Student: The target is a PIN domain nuclease from a Granulicella toxin-antitoxin system: MKLLLDSNVLYWSVFDREKLTAKVRELLEADQNELFVSRASLWELSAKASRGGLAMPDSSIRFLLGRVEEIGITTLPIEMSYILKSETLPYHHSDPFDRLIVAQALEEGLTILTSDSDIPRYDAPVIWR

The starting antibody Fv, numbered sequentially along each chain, is: VH: QVQLVQSGAEVKKPGSSVKVSCKASGYNANIYGIHWVRQAPGQGLEWMGVIYASYGMTDYNQRFKGRVTITADESTSTAYMELSSLRSEDTAVYYCARYSRRSLPFGYWGQGTLVTVSS VL: DIVMTQTPLSLSVTPGQPASISCRSSRSLQFSETTNFLHWYLQKPGQSPQLLIYKASNRDIGVPDRFSGSGSGTDFTLKISRVEAEDVGVYYCSQNFTSLRTFGQGTKLEIK

Tutor: All structures and effects on binding here are computed, not measured.

Student: The first trial combines heavy Y32W, light F31H and light F97L. Heavy Y32 lies against target E69, light F31 against target Y11, F15 and A55, and light F97 grazes target P57 and F63. What happens?

Tutor: Predicted binding is essentially unchanged, so the parent sequence stays. The tryptophan also reaches target G72, the histidine hydrogen-bonds to target Y11, and the leucine remains peripheral. Heavy Y55 loses its packing against target E69, so gains and losses may cancel.

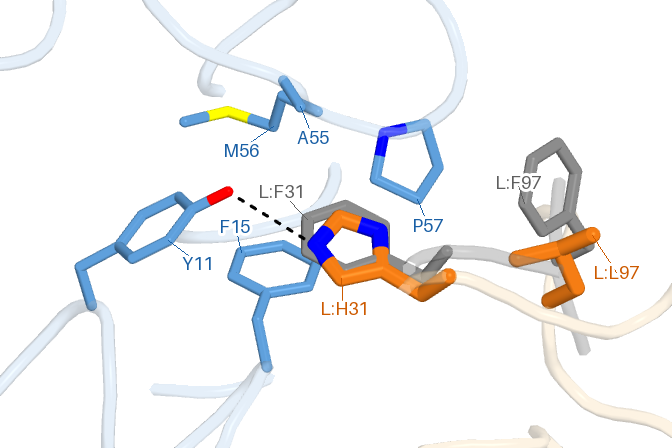
Light F31H and F97L near target Y11, F15, A55, M56 and P57, with old side chains gray, new ones orange and target residues blue. These views use one predicted model apiece and draw its polar contacts as dashes; only those that persist from model to model count as bonds in the text.

Student: What about heavy D59L with Y99P? Heavy D59 forms a salt bridge with target R62, while heavy Y99 hydrogen-bonds to target R67 and rests against it and E70.

Tutor: The predicted effect is negative. Leucine makes no lasting contact, proline keeps only target E70, and heavy M57 leaves target R62. Losing hold of both arginines could explain it, though proline may also strain CDR-H3.

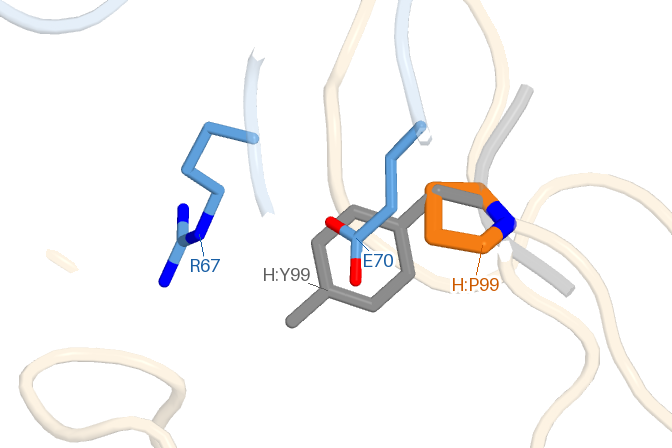
Heavy Y99P beside target R67 and E70.

Student: And light F97D alone, where the CDR-L3 ring only brushes target P57 and F63?

Tutor: That design is less likely to bind, by the model. Aspartate just grazes target P57, and light F31 loses target Y11. A charge may be unwelcome beside this nonpolar patch, but such faint contacts explain little.

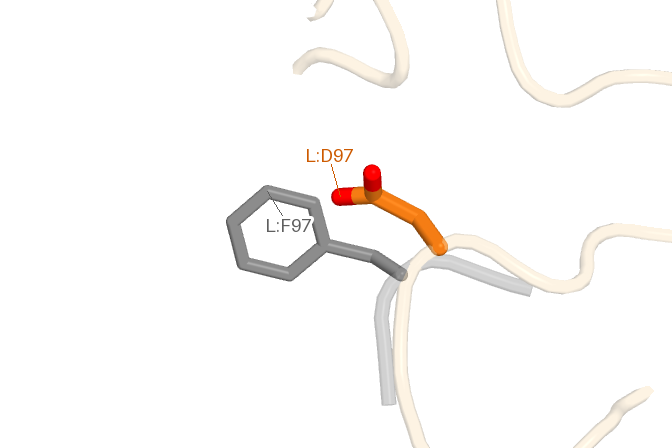
Light F97D, with no target residue close enough to draw.

Student: Heavy G33A adds a methyl group in CDR-H1, where the glycine backbone hydrogen-bonds to target E69. How does it fare?

Tutor: Predicted binding is improved, and this becomes the parent sequence. Alanine packs against target E69 and E70 in place of that bond, probably filling a small gap along the helix. Heavy Y32 gains target G72 and heavy R102 forms a salt bridge with target E29, although some packing on target R67 and Y11 is lost.

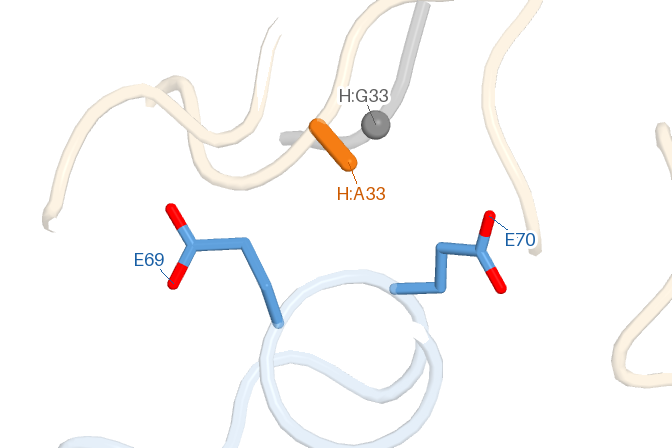
Heavy G33A beside target E69 and E70.

Student: Heavy Y55, in CDR-H2, sits against target L65, E69 and T75. What does heavy Y55F do?

Tutor: Predicted binding is about the same, and the edit is not kept. Phenylalanine covers the same residues, suggesting that the ring matters more than the hydroxyl.

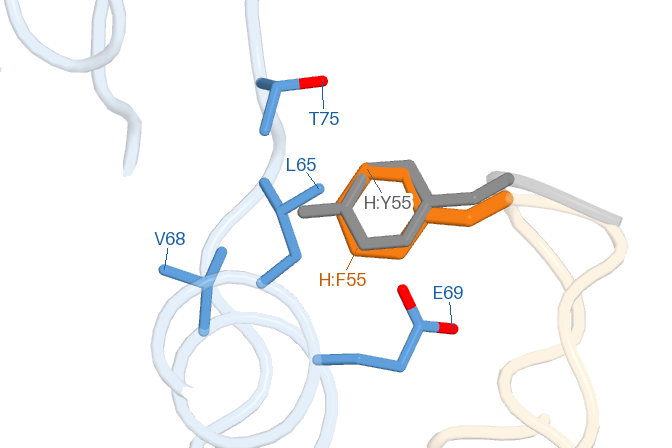
Heavy Y55F with target L65, V68, E69 and T75.

Student: Now heavy Y52H. This tyrosine lies across target G66, E69 and E70, hydrogen-bonding to E70.

Tutor: It is expected to be a weaker binder. Histidine touches the same residues but bonds to target E69 instead. Its smaller, more polar ring may cover the helix less well.

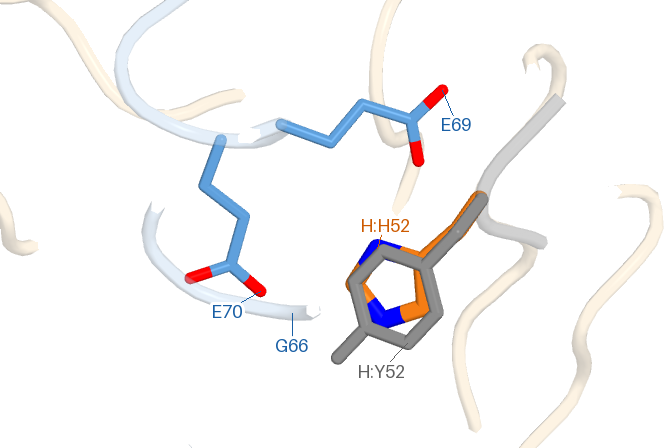
Heavy Y52H against target G66, E69 and E70.

Student: How about heavy D59K, light S32D and light T35M? Heavy D59 pairs with target R62, light S32 skims target D16, and light T35 skims target F15 and D16.

Tutor: Predicted binding is reduced. Methionine settles against target F15, but neither new charged residue holds a contact. Heavy M57 and T58 also lose target R62, and the salt bridge to target E29 disappears. Lysine near an arginine and aspartate near an aspartate could each repel, so the cause isn't isolated.

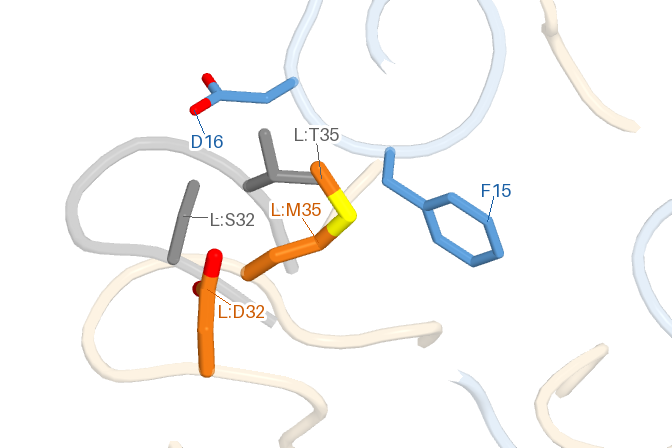
Light T35M and S32D near target F15 and D16.

Student: Next comes heavy Y52F with Y99S. Heavy Y52 still spans target G66, E69 and E70, bonding to E70, and heavy Y99 now rests only on target E70.

Tutor: The predicted effect is neutral, so the parent sequence stays. Phenylalanine keeps target G66 and E69 but releases E70, which the serine now hydrogen-bonds to. One edit may compensate for the other.

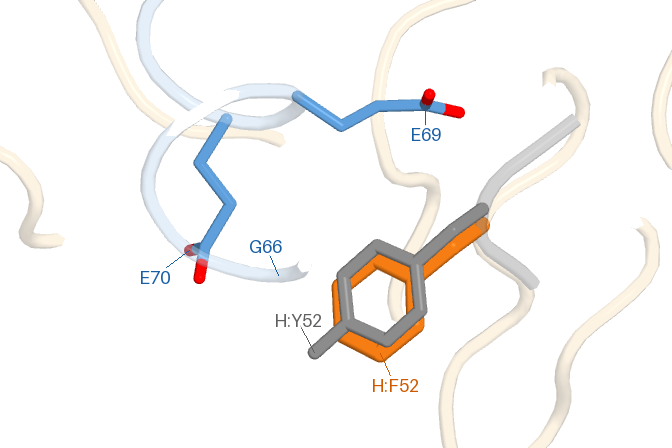
Heavy Y52F with target G66, E69 and E70.

Student: What of heavy N28S with light F37Y? Heavy N28 is at the fringe of target D31, and light F37 leans on target F15.

Tutor: This design is more likely to bind, by the model, and both edits carry forward. Serine has no stable contact, tyrosine only brushes target V14 and F15, and heavy Y52 loses its bond to target E70. These contacts don't explain the gain.

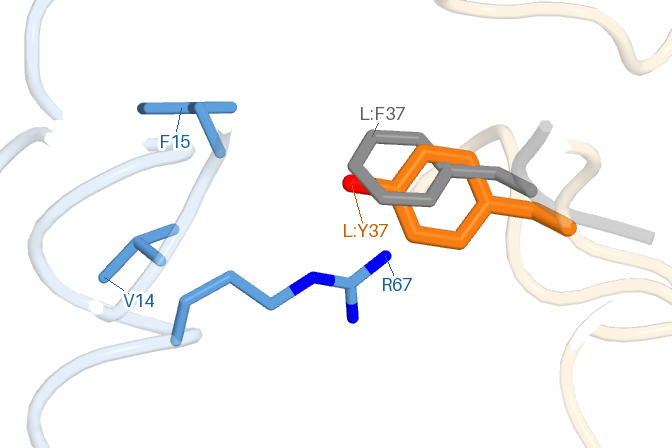
Light F37Y near target V14, F15 and R67.

Student: Suppose heavy Y55F joins heavy Y108F and light F31L. Heavy Y55 covers target L65, E69 and T75, heavy Y108 hydrogen-bonds to target D31, and light F31 meets target F15 and P57.

Tutor: Predicted binding is weaker. Heavy F55 and light L31 keep those partners, but heavy F108 and Y27 both lose target D31. Since heavy Y55F was neutral earlier, the likelier causes are the loss of target D31 or leucine's poorer fit against a nonpolar patch.

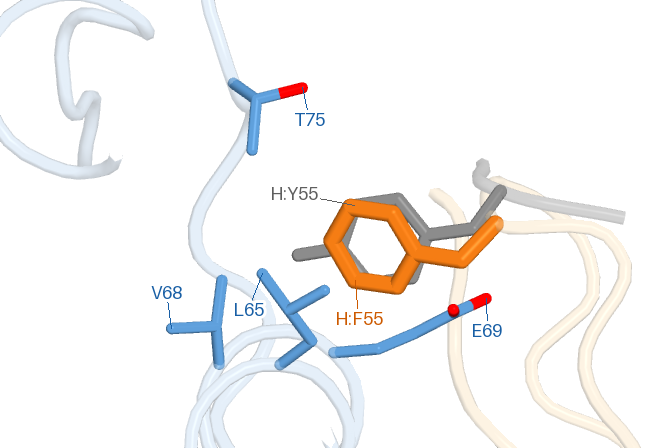
Heavy Y55F beside target L65, V68, E69 and T75.

Student: Heavy Y99F, R102K and P105T all fall in CDR-H3. Heavy Y99 bonds to target R67 and rests on E70, heavy R102 lies against target E29, and heavy P105 has no regular partner. The result?

Tutor: The predicted effect is positive, making this the parent sequence. Phenylalanine packs against target R67 and E70, the lysine keeps target E29 while its backbone bonds to target R17, and threonine stays out of contact. Replacing proline might let the loop settle differently, but no edit can be credited alone.

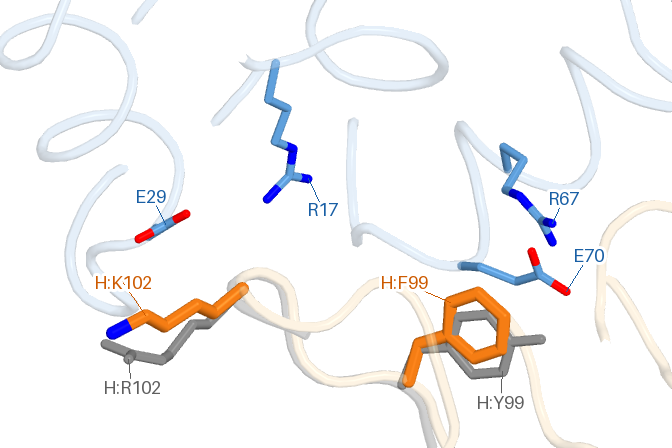
Heavy Y99F and R102K with target R17, E29, R67 and E70.

Student: Consider heavy Y55N, heavy R101I and light S99K. Heavy Y55 bonds to the backbone of target L65 and covers L65, E69 and T75. Heavy R101 bonds to target R17 and the backbones of A30, N33, I71 and G72, and lies against L35 and I71. Light S99 hydrogen-bonds to target D58.

Tutor: It is expected to be a far weaker binder. Asparagine scarcely reaches target E69, and lysine loses target D58 despite its opposite charge. Isoleucine keeps its backbone bond to target R17 and touches L28 and I71, but its side chain cannot donate arginine's hydrogen bonds. Heavy Y32 and A33 also lose target E69. Several anchors probably give way together.

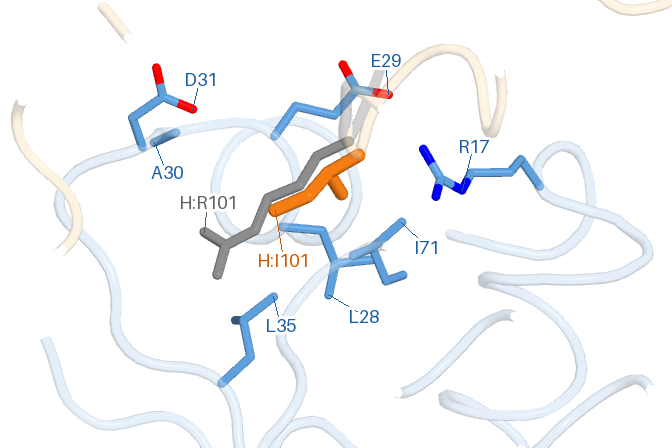
Heavy R101I among target R17, L28, E29, A30, D31, L35 and I71.

Student: What about heavy F99Y with light T34A? The phenylalanine contacts target R67 and E70, and the threonine target E18.

Tutor: Predicted binding hardly changes, and neither edit is kept. Tyrosine retains only target E70, alanine grazes target E18, and heavy L104 shifts from target R17 to R67. This hints that heavy Y99F was not the main source of the earlier gain.

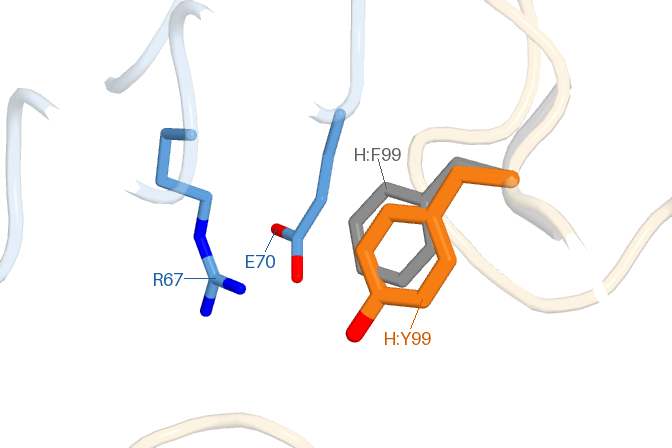
Heavy F99Y beside target R67 and E70.

Student: And heavy A33V, heavy K102R and light F97R? Heavy A33 sits against target E69 and E70, heavy K102 touches target E29 and bonds to R17, and light F97 now rests on target P57.

Tutor: Predicted binding is greatly reduced. Valine keeps both glutamates, heavy R102 loses the bond to target R17, and light R97 only skims target P57 and F63. Heavy Y32 loses target G72 and T74, and heavy T58 loses target R62. Valine may crowd a gap that suits alanine, and charge at light 97 may again be unfavorable, but the effects can't be separated.

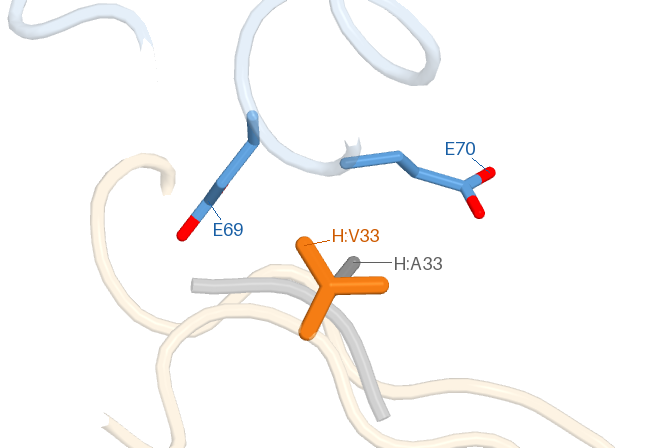
Heavy A33V against target E69 and E70.

Student: What does heavy Y108F do alone, now that the tyrosine only brushes target D31?

Tutor: Predicted binding is effectively unchanged, so the parent sequence stays. Phenylalanine has no lasting contact, but there was little to lose. Its earlier parent had a hydrogen bond here, so this doesn't settle that trial.

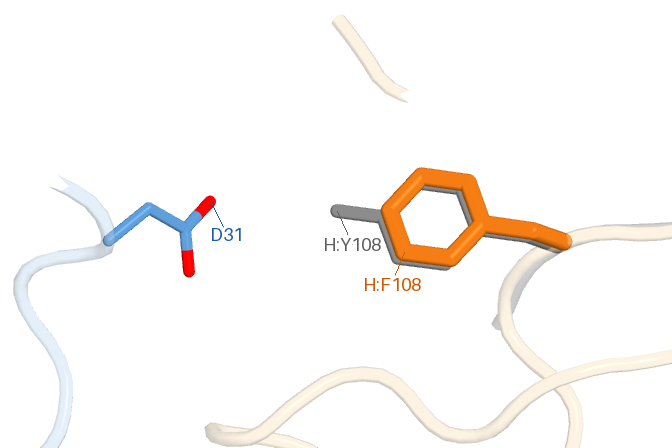
Heavy Y108F near target D31.

Student: Which design is best overall?

Tutor: The one with heavy N28S, G33A, Y99F, R102K and P105T, plus light F37Y. Its predicted binding is much stronger than the start's, and its interface is modelled with confidence: VH: QVQLVQSGAEVKKPGSSVKVSCKASGYSANIYAIHWVRQAPGQGLEWMGVIYASYGMTDYNQRFKGRVTITADESTSTAYMELSSLRSEDTAVYYCARFSRKSLTFGYWGQGTLVTVSS VL: DIVMTQTPLSLSVTPGQPASISCRSSRSLQFSETTNYLHWYLQKPGQSPQLLIYKASNRDIGVPDRFSGSGSGTDFTLKISRVEAEDVGVYYCSQNFTSLRTFGQGTKLEIK

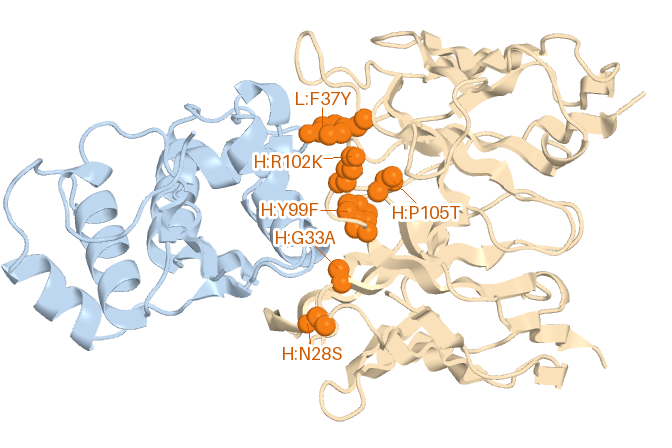
The final complex, target pale blue and binder pale orange, with side chains that differ from the start as orange spheres.

Student: So what does this target want from a binder?

Tutor: The predictions favor close coverage of the target helix from R62 to I71. That means alanine at heavy 33, tyrosine or phenylalanine at heavy 52 and 55, and an acid at heavy 59 facing target R62. Heavy H35 and S54 hydrogen-bond to target E70 and E69, though neither was varied. Heavy 99 accepts either aromatic ring, and serine in one combination.

Around that core, the best design uses heavy R101 to bind target backbone, light S99 to meet target D58, and light F31 and F97 to cover the nonpolar surface around target F15 and P57. Support for these comes mostly from combined edits.

The predictions argue against histidine at heavy 52 and aspartate at light 97. Less certainly, they disfavor removing the acid at heavy 59, valine at heavy 33, proline at heavy 99, arginine at light 97, and replacing heavy Y55, heavy R101 and light S99 together.